# Antibody variants against a Pantoea NIPSNAP domain-containing protein

The target is a NIPSNAP domain-containing protein from Pantoea.

Target sequence: MTFRLDEHLHNRMDKMKQVRIYTLKDSQSAEIYFHKHWPRHRVSLPAFDIYVNDVYLGENCQVIATVTYQEGADIQAINQKYMSSEAFMSDMKGFDMSSILRVDEITIKETLF

Starting antibody Fv: VH: QVQLQESGPGLVKPSETLSLTCTVSGFSISYYWWHWVRQAPGKGLEWLGVINTGRFTNYNTPFTSRLTISVDTSKNQFSLKLSSVTAADTAVYYCARDDSDALDHWGQGTLVTVSS VL: EIVLTQSPDFQSVTPKEKVTITCRASQSVLDLLHWYQQKPDQSPKLLIKHASTLESGIPSRFSGSGSGTDFTLTINSLEAEDAATYYCQQDLRGPDTFGQGTKLEIK

Co-folded model of the target and the binder:
């Protein structure tokens, strides 16, 4: 029985991770974005090499997503490609984009566990 | 004019797989969300699941192990397969389109009877 | 799973009367609550989306109100062709769910 621990650790360390915090104008907008629109994003994003790990609904009108990119990804360019796509338009159909007040994008320097 | 039409066998034996196809005409299957809903005789509506052309699927909880919804964009069709059927799966099956977060177009429905 | 409970289950009504049907959700569905009409041996037909938005082509005698957990469908002057079963549906929280239905008959 031989573990490929080296390969598993290498694959995790080669990936780029980002926390995205969406602050919505009110709790209703946050609930709609979390419940209706993030399941759509999760399905669409792999075509753009963006992989959703987790999505949380925070107490302060926030939706928090953790995502993974390939090593060396141009995160800004990839997200711009998605946001200009027909997939994005479909994913956001019915949502008032002005409800998103800010998006904090935190690229993860190091993961402890 | 959007039209949806269900097709498939009207009789399925217990333990076998129920297979239906919804043919969409007058409109592209792209950019929309496509649902299956069923109604047992004399009963209310039961949501089964949804698909879009990006392969998003979401299934009602009792059906997650038995239900598969798929899409064929080249034929402008989407399909339902429900495995291991019993008499409880006897129902009229509807396909429906979701354009604005509600089911704005429905097929005529097709009765599927599960009987030995 | 969100349970939608409609009231009444059945109502026999006289033409031109005002009819009110209620739908109560077990948790808030915000305004993502929709109403459908199903006539005997026909497919459901969308009447109202997002609690109060009348679908194109639906007569103005139909209206909807409410948000959160309590919703109402109103038919302001019932006509004979309104004899049908009415369903509410929510699509905020998966899985999508329908109410049990309210059957209206004409006296």
């Amino acid at each position: 029985m031989t573990f490929r621990l080296d390969e598993h650790l290498h694959n995790r360390m080669d990936k780029m991770k980002q926390v995205r915090i969406y602050t919505l104008k009110d709790s209703q907008s946050a609930e709609i974005y979390f419940h209706k629109h993030w399941p759509r994003h999760r399905v669409s994003l792999p075509a753009f090499d963006i992989y959703v790990n987790d999505v949380y609904l925070g107490e302060n009108c926030q939706v928090i997503a953790t995502v993974t990119y390939q090593e060396g990804a141009d995160i800004q360019a990839i997200n711009q490609k998605y946001m200009s796509s027909e997939a994005f338009m479909s994913d956001m159909k019915g949502f008032d984009m002005s409800s998103i007040l800010r998006v904090d994008e935190i690229t993860i320097k190091e993961t402890l566990f | 004019q959007v039209q949806l039409q269900e097709s498939g066998p009207g009789l399925v034996k217990p333990s076998e797989t129920l297979s239906l196809t919804c043919t969409v005409s007058g409109f592209s299957i792209s950019y929309y969300w496509w649902h299956w809903v069923r109604q047992a005789p004399g009963k209310g509506l039961e949501w089964l699941g949804v698909i879009n052309t990006g392969r998003f699927t979401n299934y009602n909880t009792p059906f997650t192990s038995r239900l598969t919804i798929s899409v064929d964009t080249s034929k402008n069709q989407f399909s339902l397969k429900l495995s291991s059927v019993t008499a409880a799966d006897t129902a009229v099956y509807y396909c429906a389109r979701d354009d604005s977060d509600a089911l704005d177009h429905w097929g005529q429905g097709t009765l599927v009877t599960v009987s030995s | 799973e969100i349970v939608l409970t409609q009231s009444p289950d059945f109502q026999s009504v006289t033409p031109k009367e005002k009819v009110t049907i209620t739908c109560r959700a077990s948790q808030s569905v915000l305004d993502l609550l929709h109403w459908y009409q199903q006539k005997p041996d026909q497919s459901p037909k969308l009447l109202i989306k997002h609690a109060s938005t009348l679908e194109s082509g639906i007569p103005s005698r139909f209206s909807g109100s409410g948000s959160g957990t309590d919703f109402t469908l109103t038919i302001n002057s019932l006509e004979a062709e309104d004899a049908a079963t009415y369903y509410c549906q929510q699509d905020l929280r998966g899985p999508d769910t329908f109410g049990q239905g309210t059957k209206l008959e004409i006296k």

All structures and binding outcomes here are in silico predictions from a model, not measurements.

## CDR-H2 and CDR-L3

The first design pairs H:F56→I with L:D91→N, and predicted binding is essentially unchanged. (H: and L: mark the heavy and light chains, each numbered sequentially; target residues have no prefix.) In CDR-H2, the phenylalanine lies against P39, R40 and V43, whereas isoleucine meets V43 and S44. In CDR-L3, neutral asparagine trades a salt bridge to K36 for a backbone hydrogen bond, while H:W33 gains a hydrogen bond to S90. Gains may offset losses. The start remains the incumbent, the best design so far, on which each new one is built.

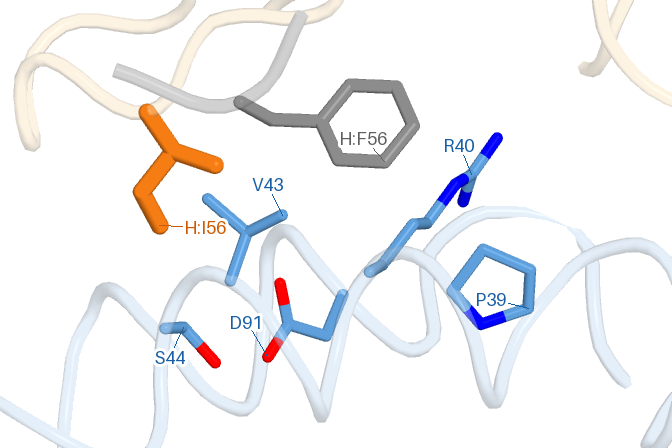
H:F56→I near P39, R40, V43 and S44, with the old side chain gray, the new one orange and target residues blue. Here and below, any dashes link polar atoms that lie close in one sampled model; the discussion ignores those that don't recur across predictions.

H:N58→L is predicted to be harmless, but brings no gain and is not kept. Neither side chain makes a lasting target contact from this CDR-H2 position, which may explain the indifference.

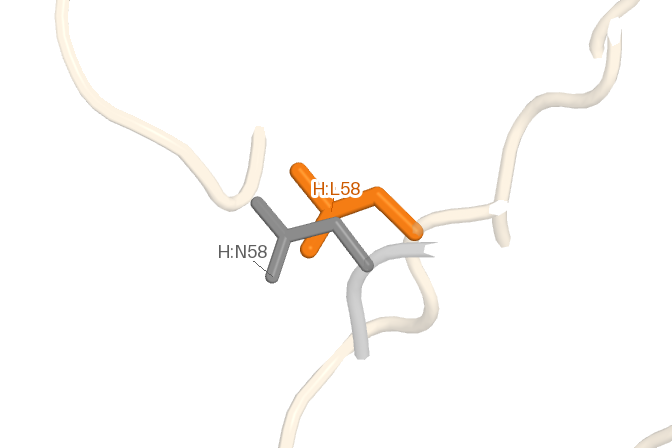
H:N58→L, with no target residue near enough to draw.

## The light chain around target I32

With L:L92→Q, predicted binding is much weaker. This CDR-L3 leucine rests on I32 and H35, and the variant cannot be placed reliably on the target. A polar amide is probably a poor cover for that helical surface. The incumbent stays.

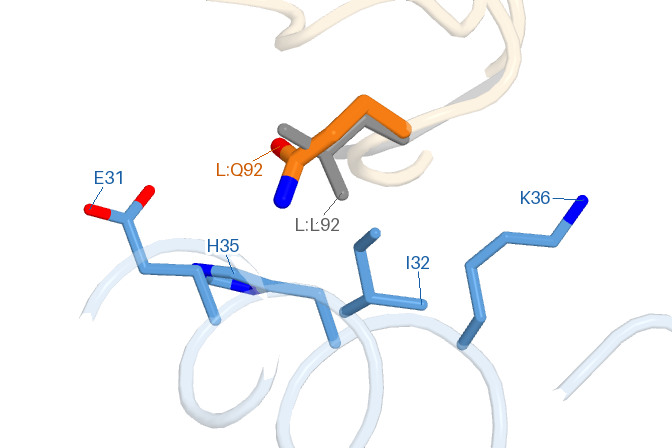
L:L92→Q overlaid on the incumbent's pose, beside E31, I32, H35 and K36.

Combining L:L30→T with L:L92→N ranks far lower and is dropped. In the incumbent, L:L30 of CDR-L1 touches Q28, E31 and I32, so the two leucines share I32. Smaller, more polar replacements leave no dependable binding geometry, plausibly because this hydrophobic cluster is lost, though their separate effects are unknown.

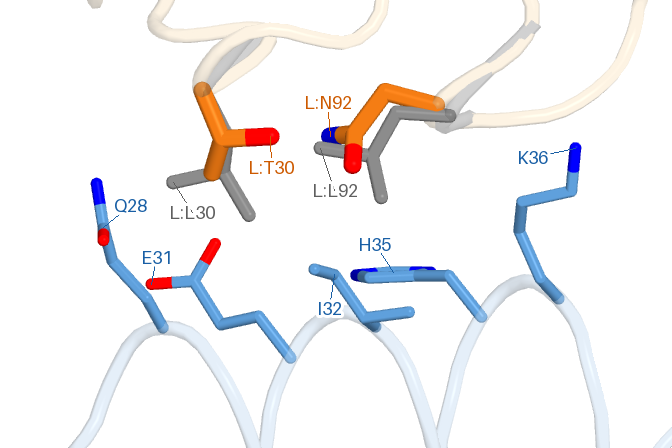
L:L30→T and L:L92→N overlaid on the incumbent's pose, near Q28, E31, I32 and H35.

L:L30→R alone greatly underperforms in silico, so leucine stays. Arginine might seem a natural partner for E31, yet no convincing complex emerges. Leucine's nonpolar fit against Q28, E31 and I32 appears to matter more than a possible charge pair.

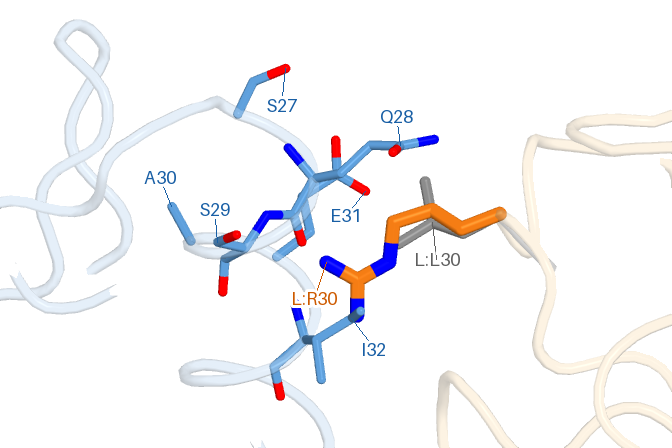
L:L30→R overlaid on the incumbent's pose, along target residues S27 to I32.

## CDR-H2 near target A87, and the light chain near K36

H:G54→A improves predicted binding and becomes the incumbent. Glycine has no stable contact, while alanine's methyl group reaches A87. Nearby, H:Y31 now meets M89, H:W33 meets S90, and H:T53 hydrogen-bonds to E86. Across the interface, L:L30 loses Q28 and L:R93 loses its salt bridge to E31. Alanine may both fill a small space and steady the loop.

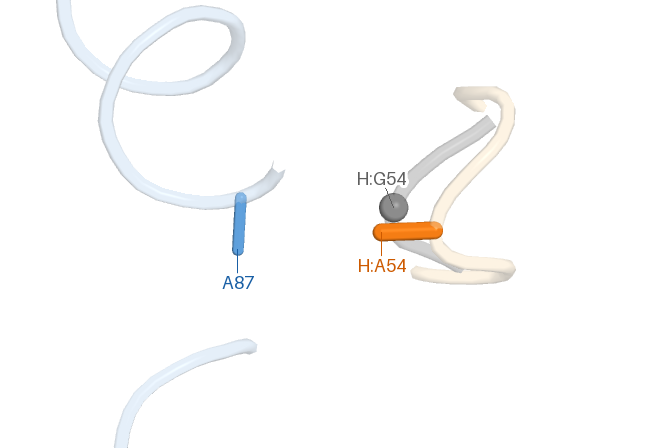
H:G54→A beside A87, with the earlier binder overlaid on the new pose.

The design carrying H:F56→M and L:D91→Q ranks lower and is set aside. Methionine keeps the ring's contacts with V43 and S44, and glutamine replaces the K36 salt bridge with hydrogen bonds. In CDR-H3, H:D99 and H:D101 gain salt bridges to K93 and K36 respectively, but H:S100 loses both lysines, and H:N52 loses its hydrogen bond to S90. These mixed changes single out neither mutation.

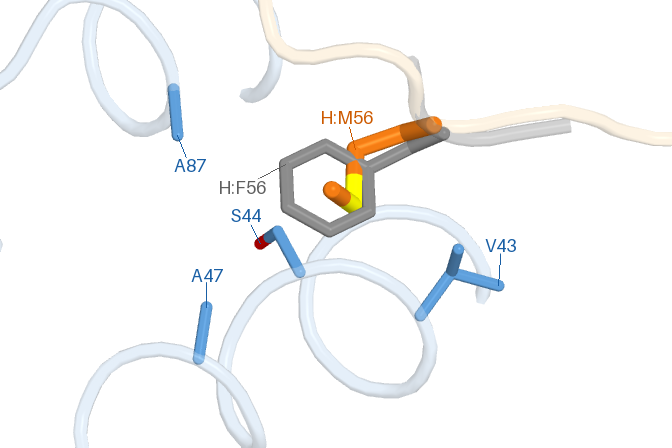
H:F56→M among V43, S44, A47 and A87.

Together, H:A54→W and L:L92→T are predicted to be very harmful, and neither is retained. The original residues contact A87 and the I32/H35 pair respectively; the variant has no trustworthy placement. Tryptophan may be too bulky, but every earlier design lacking L:L92 also fares badly, so that loss could suffice.

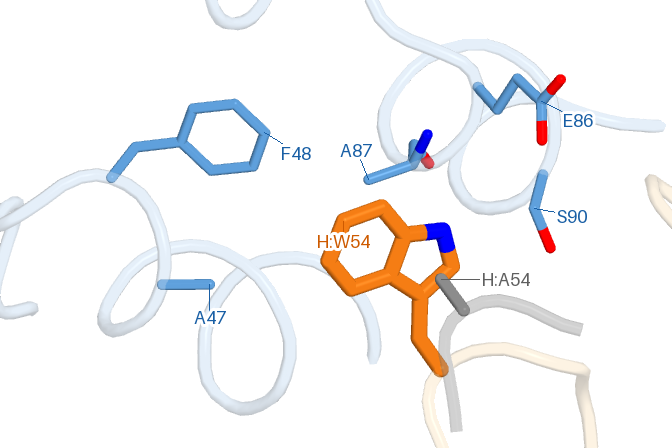
H:A54→W near A47, F48, E86, A87 and S90.

H:N58→L returns alongside L:L32→Y, and predicted binding is stronger. Both enter the incumbent. Unlike the asparagine, H:L58 now reaches V43, a hydrophobic match, while the CDR-L1 tyrosine keeps leucine's contact with I32. H:F56 adds A47, and K36 gains a salt bridge from H:D101 and a backbone hydrogen bond with L:D91. H:A54 slips off A87, and H:N52 and H:S100 lose hydrogen bonds. Although H:N58→L was neutral earlier, the background has since changed, so the credit cannot go to tyrosine alone.

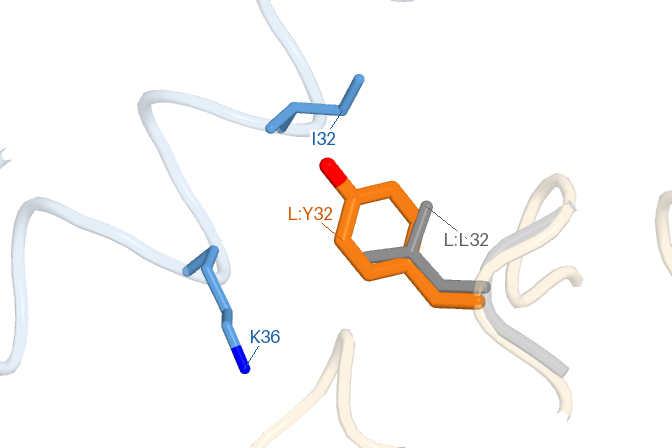
L:L32→Y next to I32 and K36.

## CDR-H1, CDR-H2 and the contact with target H35

Making H:Y31→Q and H:W33→Y in CDR-H1 leaves predicted binding about the same, and the incumbent stands. Glutamine exchanges packing against E86 and M89 for a backbone hydrogen bond with K93. Tyrosine preserves tryptophan's contact with R40 and its hydrogen bond to the S90 backbone, though not its packing on S90. H:F56 gains P39 and R40, perhaps balancing contacts lost by H:Y32, H:N52 and H:T53.

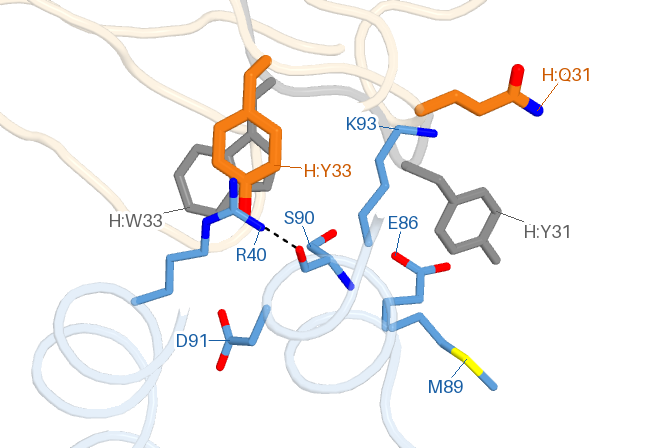
H:Y31→Q and H:W33→Y with R40, E86, M89, S90 and K93.

Predicted binding is sharply reduced by H:A54→N plus L:R93→M, and both are discarded. Alanine only grazes E86, whereas asparagine sits against A87. Methionine still lies on H35 but cannot reproduce arginine's hydrogen bond to it. The H:T53 bond to E86 also disappears. Losing these polar links may be the cost, though either mutation could be responsible.

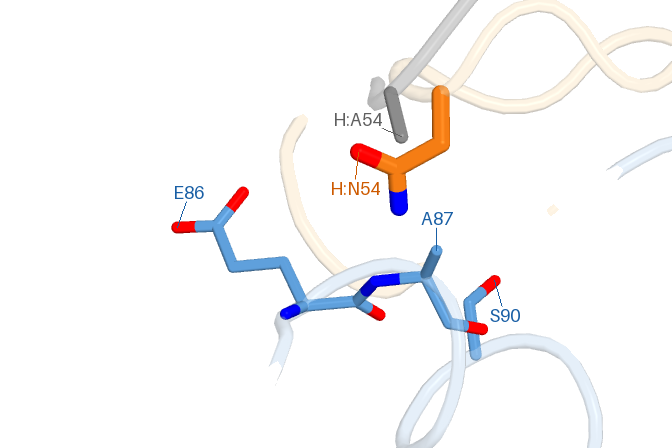
H:A54→N beside E86, A87 and S90.

H:T57→A outperforms the incumbent in silico by a wide margin and replaces it. Both threonine and alanine merely brush V43, and the one added contact is between H:A54 and A87. The contacts do not explain so large a gain; removing a β-branched side chain may let CDR-H2 settle differently.

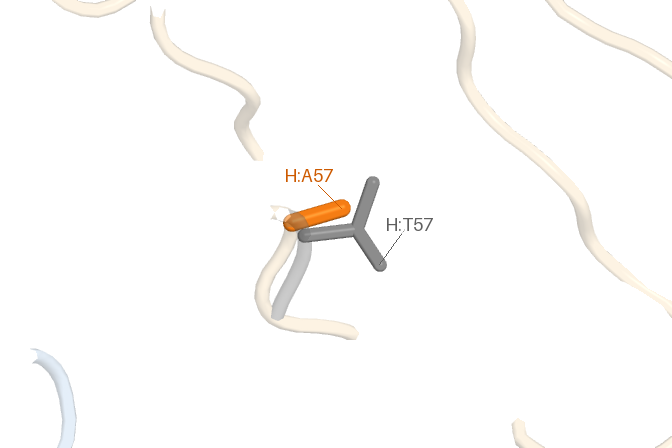
H:T57→A, with no target residue within drawing range.

The pair H:L58→V and L:R93→M ranks far lower and is not adopted. The shorter valine no longer reaches V43, and methionine again touches H35 without a hydrogen bond. Other losses include the H:D101 salt bridge to K36. Two poor designs now share L:R93→M, which casts suspicion on it without isolating it.

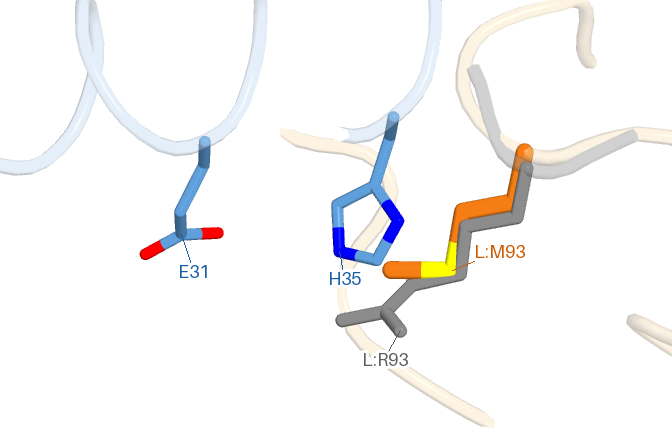
L:R93→M near E31 and H35.

With H:Y31→F and H:L58→A, predicted binding is much weaker, so the incumbent holds. Phenylalanine keeps E86 but loses M89, alanine falls short of V43, and H:W33 and H:N52 let go of S90. Shortening H:L58 has twice accompanied a large drop, suggesting that its reach matters, although each design includes a second mutation.

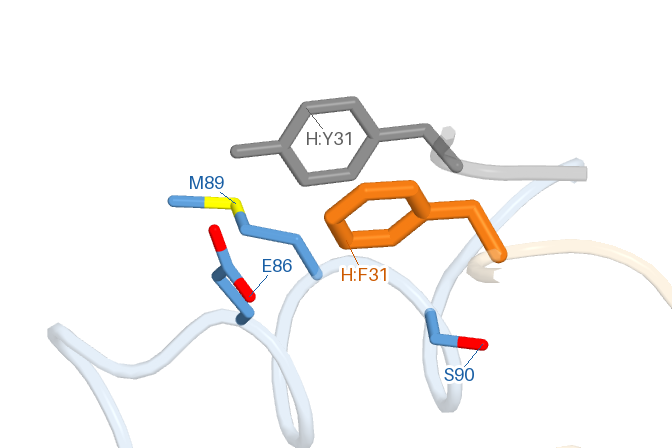
H:Y31→F beside E86, M89 and S90.

## CDR-H1 and CDR-L1

H:Y31→Q with L:Y32→R underperforms in silico and is left behind. Glutamine again swaps E86 and M89 for a backbone hydrogen bond with K93. Arginine gives up tyrosine's packing on I32 and brings a positive charge close to K36, which loses its salt bridge with H:D101. Because H:Y31→Q was tolerated in another pairing, the arginine is the likelier cause.

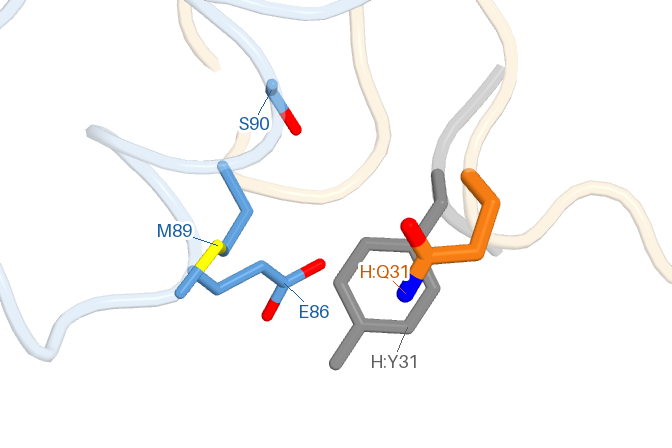
H:Y31→Q beside E86, M89 and S90.

L:L30→K is predicted to be strongly harmful and is rejected. The incumbent's leucine lies across Q28, E31 and I32, while the lysine variant finds no reliable bound arrangement. As with arginine, a long, charged side chain seems unable to replace compact hydrophobic packing.

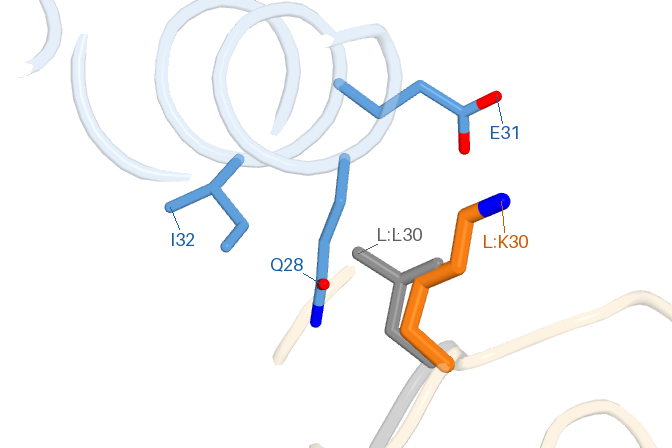
L:L30→K near Q28, E31 and I32.

## The whole interface

The best design carries H:G54→A, H:T57→A, H:N58→L and L:L32→Y. It ranks far higher than the start, and its interface is predicted with confidence.

Its sequence: VH: QVQLQESGPGLVKPSETLSLTCTVSGFSISYYWWHWVRQAPGKGLEWLGVINTARFALYNTPFTSRLTISVDTSKNQFSLKLSSVTAADTAVYYCARDDSDALDHWGQGTLVTVSS VL: EIVLTQSPDFQSVTPKEKVTITCRASQSVLDYLHWYQQKPDQSPKLLIKHASTLESGIPSRFSGSGSGTDFTLTINSLEAEDAATYYCQQDLRGPDTFGQGTKLEIK

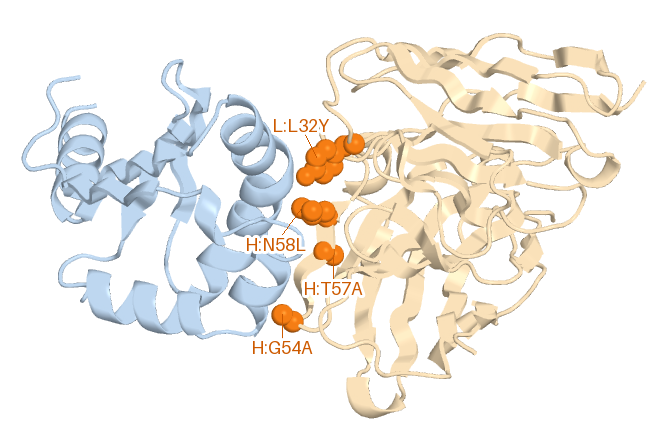
The final complex, with the target pale blue, the binder pale orange and side chains that differ from the start as orange spheres.

On the light chain, the predictions favor hydrophobic cover for target I32: leucines at L:30 and L:92, with tyrosine alongside at L:32. Polar partners border this patch, with L:R93 hydrogen-bonding to H35 and the acidic L:D91 and H:D101 pairing with K36.

On the heavy chain, they favor alanine at H:54, against E86 and A87, and at H:57, where the benefit seems indirect. The best design covers V43 with the large nonpolar H:F56 and H:L58, places aromatic H:W33 against R40 and S90, and engages E86 through H:T53 and H:Y31. Paired mutations suggest some latitude at H:31, H:33 and H:56.

The clearest things to avoid are positive charge at L:30 and polar replacements at L:92. With less certainty, because the mutations come in pairs, the predictions also disfavor arginine at L:32, methionine at L:93, larger residues at H:54 and shorter ones at H:58.